Engineer: The target is a STAS domain-containing protein from Planctomycetia, possibly just one domain of it, and the binder is a nanobody.

Target sequence: MSRIVVYLEQQAQRADVVFRLHKVTQKSLEELRTSLATNAPVIELDLFNSDYDFNAGLLRKVMATLGELSIDSRIYELPEGETIDTCTFLDKCQISTEVLANILNEADAEFDRQQGE

Starting nanobody: QVQLVESGGGSVQAGGSLRLSCAASGSTSSIDAMAWFRQAPGKGREGVAVIFSNGLTLDAVKGRFTISQDNAKNTLYLQMNSLKPEDTAMYYCAASPTRRGLAFAYRPRYYDYWGQGTQVTVSS

This is the structural model for those sequences.
């Protein structure tokens, strides 16, 4: 299963970034401020589970918001069984926003094929 | 356009080893992922191992098979150790120009280019 982890670059500790992410993620302002201050991820989830529609929507909204704010992100796609703490090849798991979009588009297309068969 | 040619197949006794090669030619700079698949008679194609252009690898055969590549020679390898009769299959090399996510890496439909295959037969 793909685990998706999103970090923001340290310059993203601005109040407007925190407020916009609060509105999109529904995480508290305090939680977001803490995550940014400690370099903790702003998103960490298993993409493919019973909440896929929520997970995919959240990722799309956050990435769109970051694009509007010109905020750079660091995105990881971790293989099954790996976490940020256990993965010894983390630098090879980094993906671009374009690759993340490809992943979400392929997943949506696959669900559509299964539903419309 | 990418052309893939497998080699190194053959017959081997159980417990033995083989190394498969896949020579890639054509527009190889556009390849983002390469993989080995296998197909036993009467079964579907199954993914064996995948390597991405950044060096990330996935292994489906519980540590017995190792995928690697030599970028200078545009060659993909599959080192197969501790072979068992159930490993008997036609082995295929595949390539995709698009990173499609780790969850989809073992699905044949996401690979655009395929070799003709090389037979591996493991006897008891």
């Amino acid at each position: 299963m793909s685990r998706i982890v999103v970090y923001l670059e340290q310059q993203a500790q601005r109040a407007d970034v925190v407020f916009r992410l609060h509105k999109v993620t529904q995480k508290s302002l305090e939680e977001l401020r803490t995550s940014l201050a400690t370099n903790a991820p702003v998103i960490e989830l298993d993409l493919f589970n019973s909440d896929y529609d929520f997970n995919a929507g959240l990722l799309r909204k956050v990435m769109a918001t970051l694009g509007e704010l010109s905020i750079d992100s660091r995105i990881y796609e971790l293989p099954e069984g790996e976490t940020i703490d256990t993965c010894t090849f983390l630098d090879k798991c980094q993906i671009s926003t374009e690759v993340l979009a490809n992943i979400l588009n392929e997943a949506d297309a696959e669900f559509d094929r299964q539903q419309g068969e | 356009q990418v052309q893939l040619v497998e080699s190194g197949g053959g017959s081997v006794q159980a417990g033995g080893s083989l190394r498969l090669s896949c020579a890639a030619s054509g527009s190889t700079s556009s390849i983002d992922a390469m993989a080995w698949f296998r197909q036993a008679p009467g079964k579907g194609r199954e993914g064996v191992a995948v390597i991405f252009s950044n060096g990330l690898t996935l292994d489906a055969v519980k540590g017995r098979f190792t995928i690697s590549q030599d970028n200078a020679k545009n060659t993909l390898y599959l080192q197969m150790n501790s072979l068992k009769p159930e490993d008997t299959a036609m082995y295929y090399c595949a390539a995709s120009p698009t990173r499609r996510g780790l969850a989809f890496a073992y699905r044949p439909r996401y690979y655009d280019y395929w070799g003709q295959g090389t037979q591996v037969t493991v006897s008891s």

What is the site like?

Analyst: It spans helices, a strand and loops, mixing hydrophobic side chains with charged ones. The nanobody meets it with CDR2 and CDR3. Numbering is sequential along each chain, not an antibody scheme. All structures and outcomes here are computed, not measured.

Engineer: The starting design is our reference. Which way does binding move with L56A and R107Y?

Analyst: Sharply downward, by prediction, with no reliable pose. In the reference, CDR2's Leu56 rests against target Phe89 and Lys92, and CDR3's Arg107 forms a salt bridge with target Glu110. Alanine offers less hydrophobic surface and tyrosine lacks the charge, so either could be responsible.

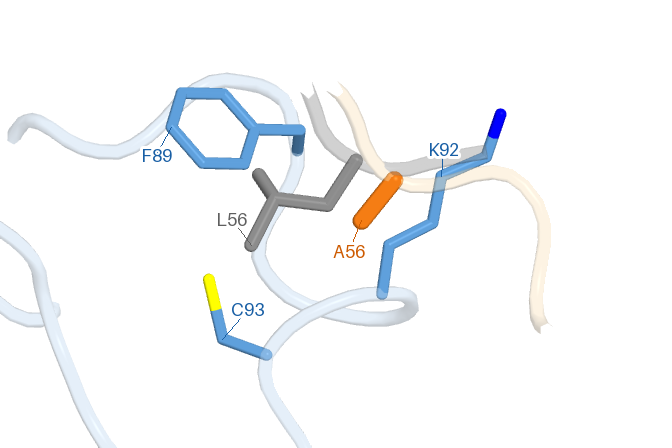
L56A beside target Phe89, Lys92 and Cys93, with the old side chain gray, the new one orange and target residues blue. The close-ups each come from a single predicted structure, whose polar contacts are dashed; the text follows the consensus of the predictions, so the two can differ.

Engineer: Tell me whether G55N with F104I affects binding.

Analyst: It seems to: predicted binding weakens. Binder position 55 only grazes target Lys92 either way. CDR3's Phe104 lies against target Phe48, Glu106 and Ala107, whereas isoleucine just brushes Glu106. Losing the broad ring is a plausible cause, though the substitutions aren't separated.

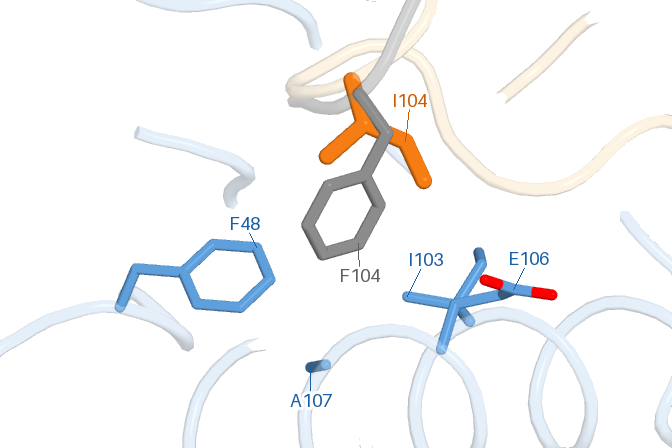
F104I with target Phe48, Ile103, Glu106 and Ala107.

Engineer: Is N54Y harmful or helpful?

Analyst: Very harmful, the prediction says. CDR2's Asn54 hydrogen-bonds to the backbone of target Lys92. Tyrosine leans on target Phe89 and Lys92 but loses that bond. I infer that a compact polar group suits this spot better than a ring.

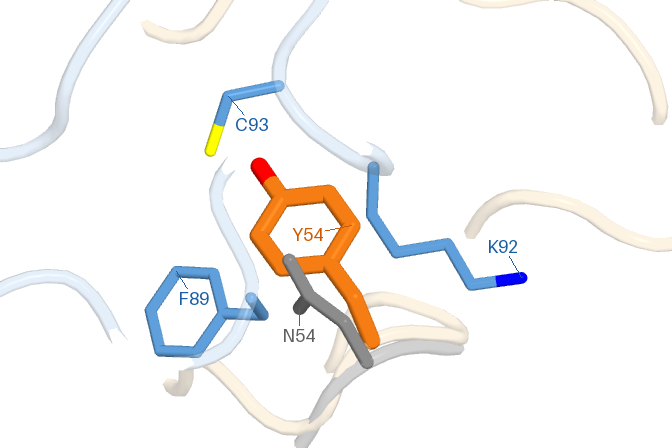
N54Y near target Phe89, Lys92 and Cys93, with the old binder laid onto the new pose.

Engineer: What direction does L58Q take us?

Analyst: No real change is predicted. CDR2's Leu58 only skims target Pro79, and glutamine makes no lasting contact, so there seems little to lose. The reference stays.

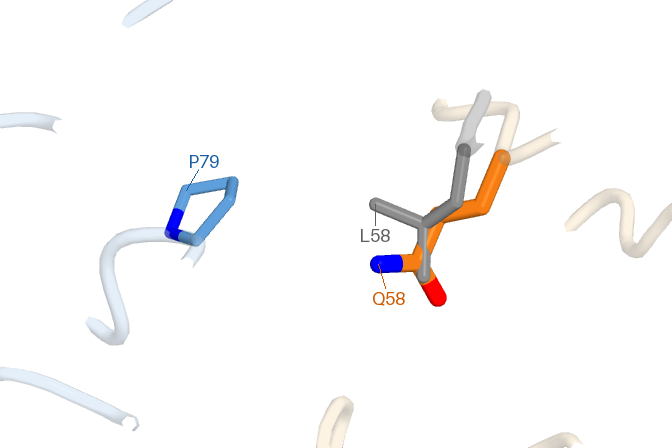
L58Q near target Pro79.

Engineer: Does G101R affect binding?

Analyst: It seems to: modelled binding weakens greatly, and no trustworthy pose emerges. CDR3's Gly101 lightly touches target Glu77 and Ile103. Despite the nearby acid, there may be no room for arginine.

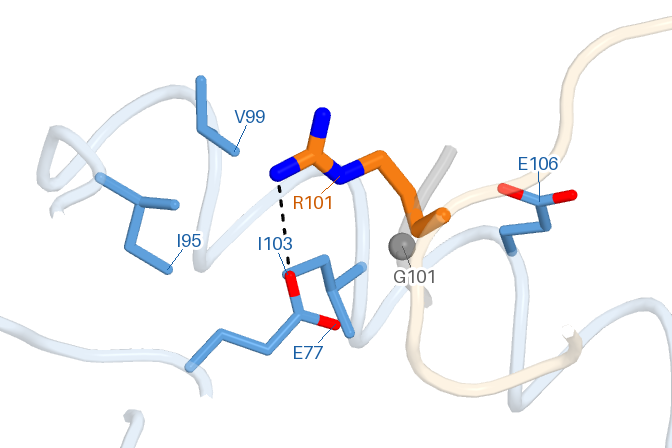
G101R among target Glu77, Ile95, Val99, Ile103 and Glu106.

Engineer: Is G101A harmful or helpful?

Analyst: Helpful, by prediction, and it becomes the reference. The added methyl reaches target Phe48, probably filling a small hydrophobic space. Binder Thr98 also meets target Glu106, while Phe104 leaves it. Binder Leu102 gains a backbone hydrogen bond to target Ser2, and binder Ala103 contacts target Met1.

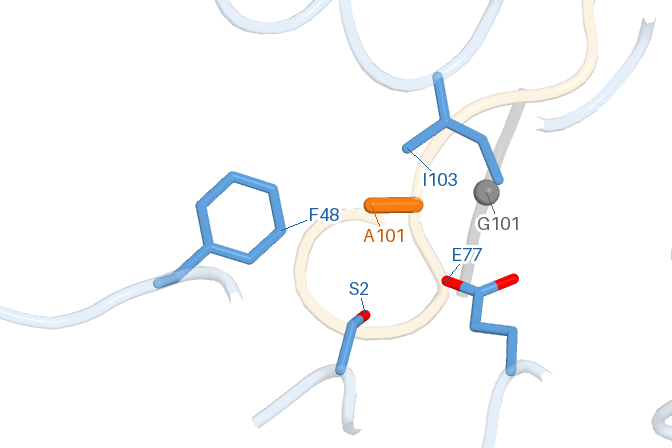
G101A with target Ser2, Phe48, Glu77 and Ile103.

Engineer: Which way does binding go with T98R?

Analyst: Essentially nowhere, in the prediction. CDR3's Thr98 rests against target Glu106, and arginine makes a salt bridge there instead. Pairing charges also costs them their bound water, which may cancel the gain. We keep the reference.

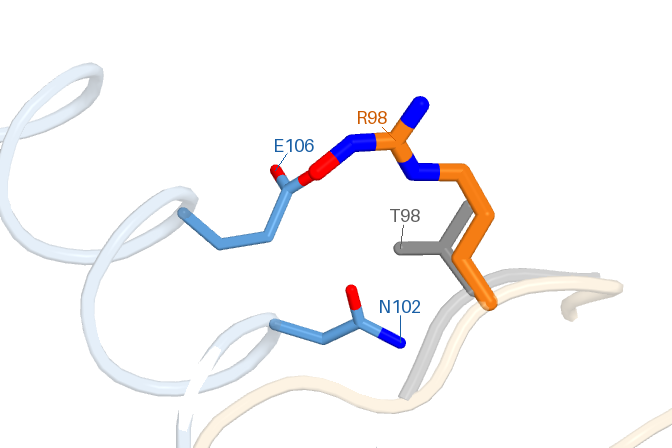
T98R beside target Asn102 and Glu106.

Engineer: Tell me whether L102H with F104V makes a difference.

Analyst: It seems to: predicted binding falls steeply, leaving no dependable pose. CDR3's Leu102 sits against target Glu77 and Pro79, with backbone hydrogen bonds to Ser2 and Glu77. Binder Phe104 covers target Phe48 and Ala107. Histidine is more polar and valine smaller, so both could erode hydrophobic packing.

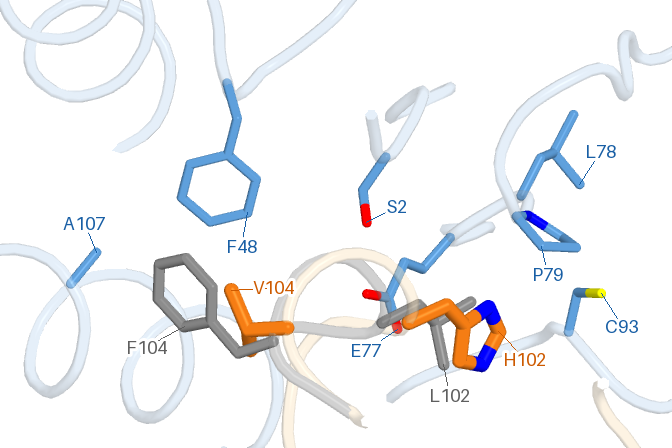
L102H and F104V with target Ser2, Phe48, Glu77, Pro79 and Ala107.

Engineer: Are A103E and Y110F harmful or helpful?

Analyst: Helpful, the model suggests, and both join the reference. In CDR3, Glu103 keeps alanine's contacts with target Met1, Ser2 and Phe48, and adds a hydrogen bond to Met1's backbone. Binder Tyr110 has no stable contact by now, while phenylalanine settles against target Glu110. Either could explain the gain.

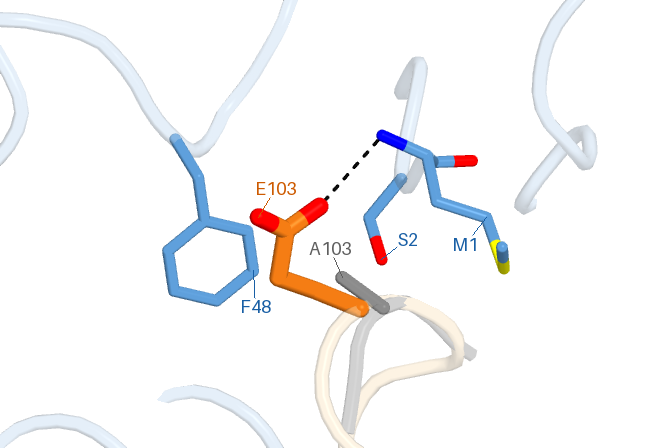
A103E with target Met1, Ser2 and Phe48.

Engineer: What is the direction for R100A with L102F?

Analyst: Downward: predicted binding deteriorates. CDR3's Arg100 has a salt bridge to target Glu106, which alanine hardly reaches. Binder Phe102 keeps the backbone bonds, trading target Met1 for Leu78. The missing charge pair is a likely cause, but other CDR3 contacts shift too.

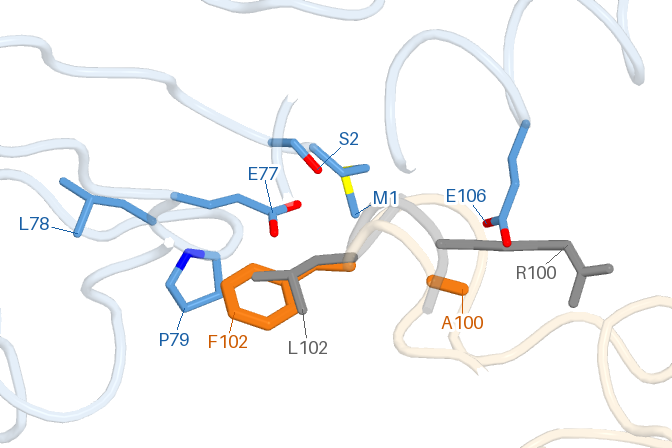
L102F and R100A with target Met1, Ser2, Glu77, Leu78, Pro79 and Glu106.

Engineer: Do D32E and F110D affect binding?

Analyst: They don't appear to in the prediction, so the reference stands. CDR1's position 32 has no persistent contact either way. Binder Asp110 gives up phenylalanine's contact with target Glu110, and binder Arg109 loses its packing against target Glu110 and Arg113. That packing may be dispensable.

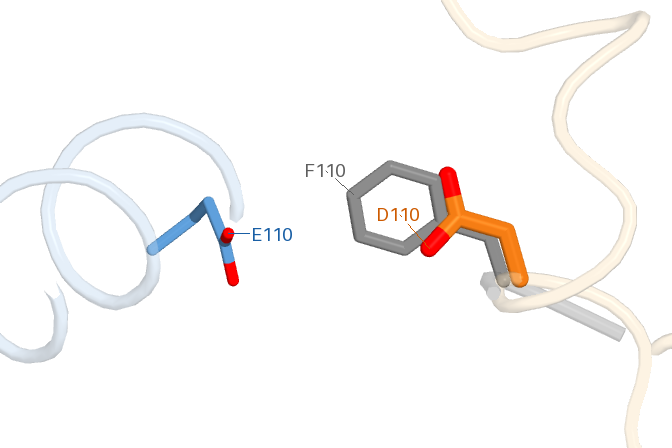
F110D near target Glu110.

Engineer: Are L56F and R99N harmful or helpful?

Analyst: Strongly harmful, as modelled, with no convincing pose. Binder Leu56 fits against target Phe89 and Lys92, where a ring may sit poorly. CDR3's Arg99 forms a salt bridge with target Glu77, lies along Val99 and makes a backbone hydrogen bond to target Asn102. Asparagine lacks its reach and charge. I can't divide the blame.

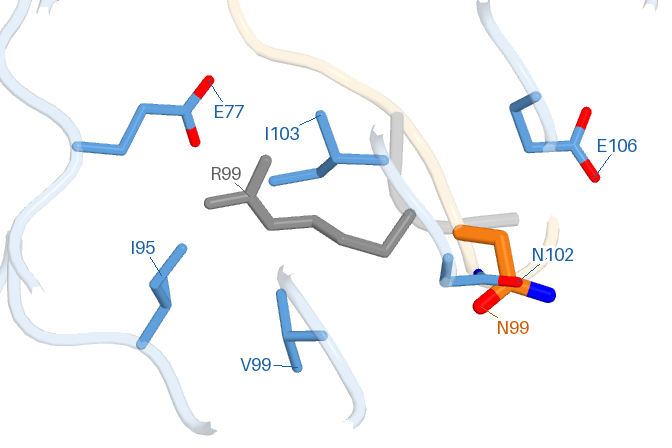
R99N near target Glu77, Val99 and Asn102, with the variant laid onto the earlier design's pose.

Engineer: Which way do F104L and R107F move binding?

Analyst: Far downward, by prediction. Binder Leu104 touches target Glu106 in place of Phe48 and Ala107. Binder Phe107 lies against target Glu110 but cannot keep arginine's salt bridge. Both losses could matter, and again an aliphatic residue at 104 accompanies a decline.

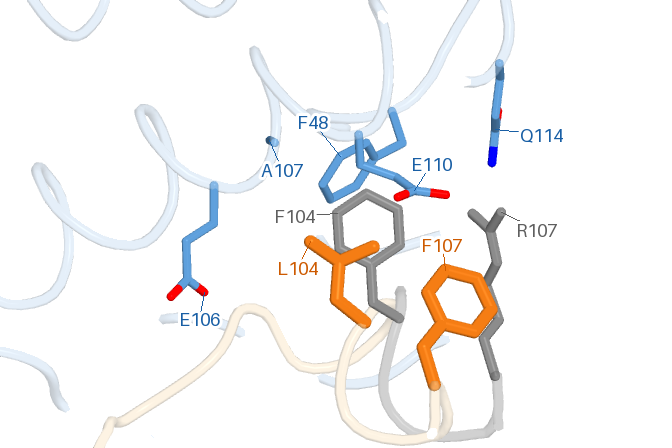
F104L and R107F with target Phe48, Glu106, Ala107, Glu110 and Gln114.

Engineer: Tell me whether L56K with A101R affects binding.

Analyst: It seems to: expected binding weakens drastically, and the pose is uncertain. Long, charged side chains replace binder Leu56, beside target Phe89 and Lys92, and binder Ala101, beside target Phe48. Arginine alone at 101 gives a similar prediction, so this says little about lysine.

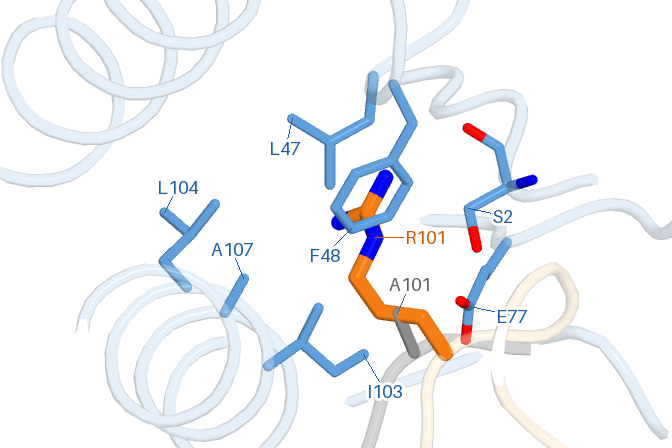
A101R near target Phe48, Glu77 and Ile103, with the variant laid onto the earlier design's pose.

Engineer: Are T98R and F104Y harmful or helpful?

Analyst: Helpful, by prediction, and both enter the reference. Binder Tyr104 keeps the ring against target Phe48 and Ala107 and extends to target Glu110. Binder Arg98 only grazes target Glu106, less contact than threonine makes, while binder Ala101 gains target Ile103. Since T98R alone looks neutral, I suspect the tyrosine, though that comparison uses an earlier reference.

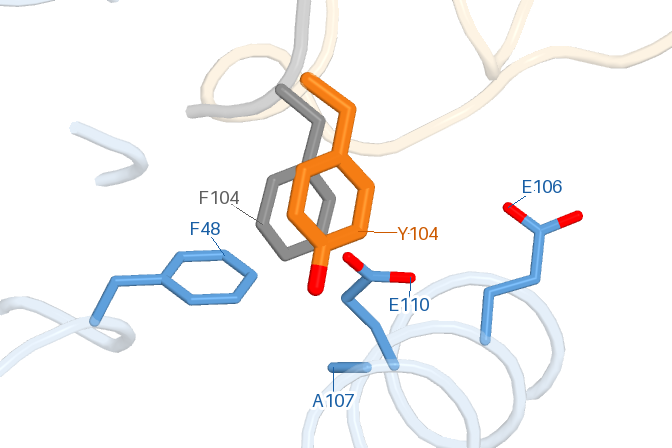
F104Y with target Phe48, Glu106, Ala107 and Glu110.

Engineer: What direction do L102I and R107Y give?

Analyst: Downward: modelled binding deteriorates. Binder Ile102 keeps target Glu77 and Pro79 but loses Leu78 and the backbone bond to Ser2, perhaps because it branches closer to the main chain. Binder Arg107 now only brushes target Glu110 and Gln114, and tyrosine makes no consistent contact. The larger visible loss is at 102.

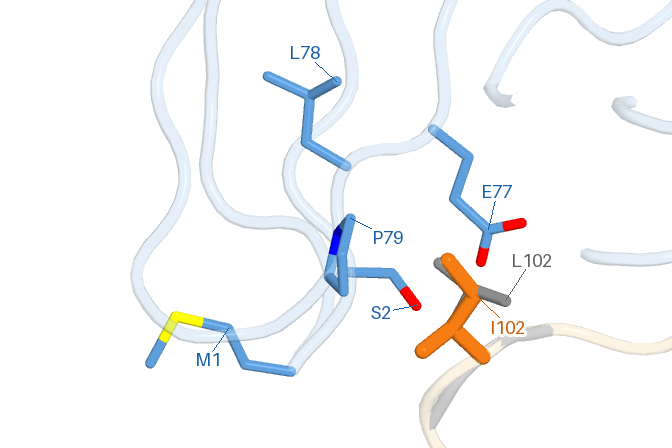
L102I with target Met1, Ser2, Glu77, Leu78 and Pro79.

Engineer: Does R109V affect binding?

Analyst: It seems to: predicted binding weakens. CDR3's Arg109 lies against target Glu110 and Arg113, forming a salt bridge with the former. Valine holds neither, though binder Arg107 picks up a bridge to target Glu110. Arginine's reach and charge apparently outweigh repulsion from target Arg113.

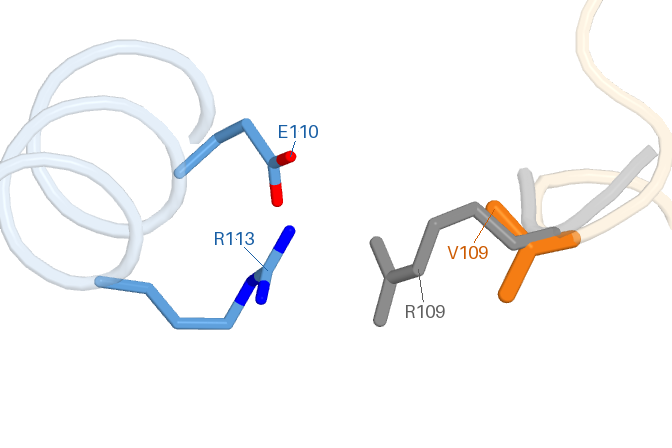
R109V near target Glu110 and Arg113.

Engineer: Which design is best overall?

Analyst: The current reference, carrying T98R, G101A, A103E, F104Y and Y110F. It is predicted to bind far better than the start, with a confidently modelled interface.

Final nanobody: QVQLVESGGGSVQAGGSLRLSCAASGSTSSIDAMAWFRQAPGKGREGVAVIFSNGLTLDAVKGRFTISQDNAKNTLYLQMNSLKPEDTAMYYCAASPRRRALEYAYRPRFYDYWGQGTQVTVSS

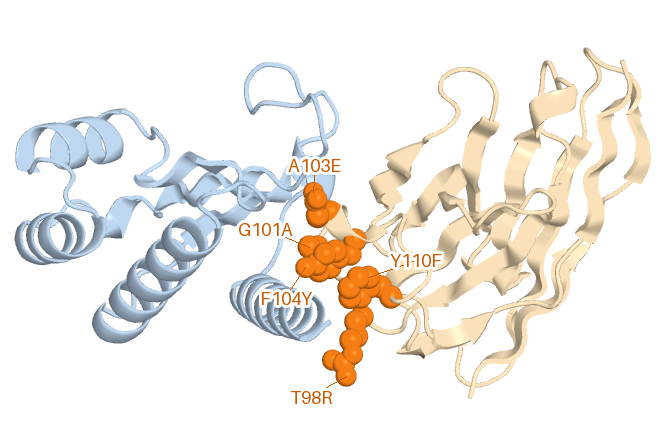
The whole final complex, with the target pale blue, the binder pale orange and side chains that differ from the start as orange spheres.

Engineer: So what does this target want from a binder?

Analyst: The predictions favor a CDR3 fitted closely around target Phe48: small alanine at binder position 101 and an aromatic ring, probably best as tyrosine, at 104. Leucine at 102 and glutamate at 103 hold the target's N-terminus through hydrogen bonds, with the leucine also against target Glu77, Leu78 and Pro79. Binder arginines at 99, 100 and 109 pair with target Glu77, Glu106 and Glu110, respectively. In CDR2, the predictions favor keeping Asn54 for target Lys92's backbone and Leu56 beside target Phe89. Binder positions 32, 58, 98 and 110 look more tolerant.

The clearest things to avoid, each seen alone, are arginine at binder position 101, tyrosine at 54 and valine at 109. Paired substitutions also argue, less firmly, against aliphatic residues at 104, aromatics at 107, and replacing binder Leu56, Arg99, Arg100 or Leu102.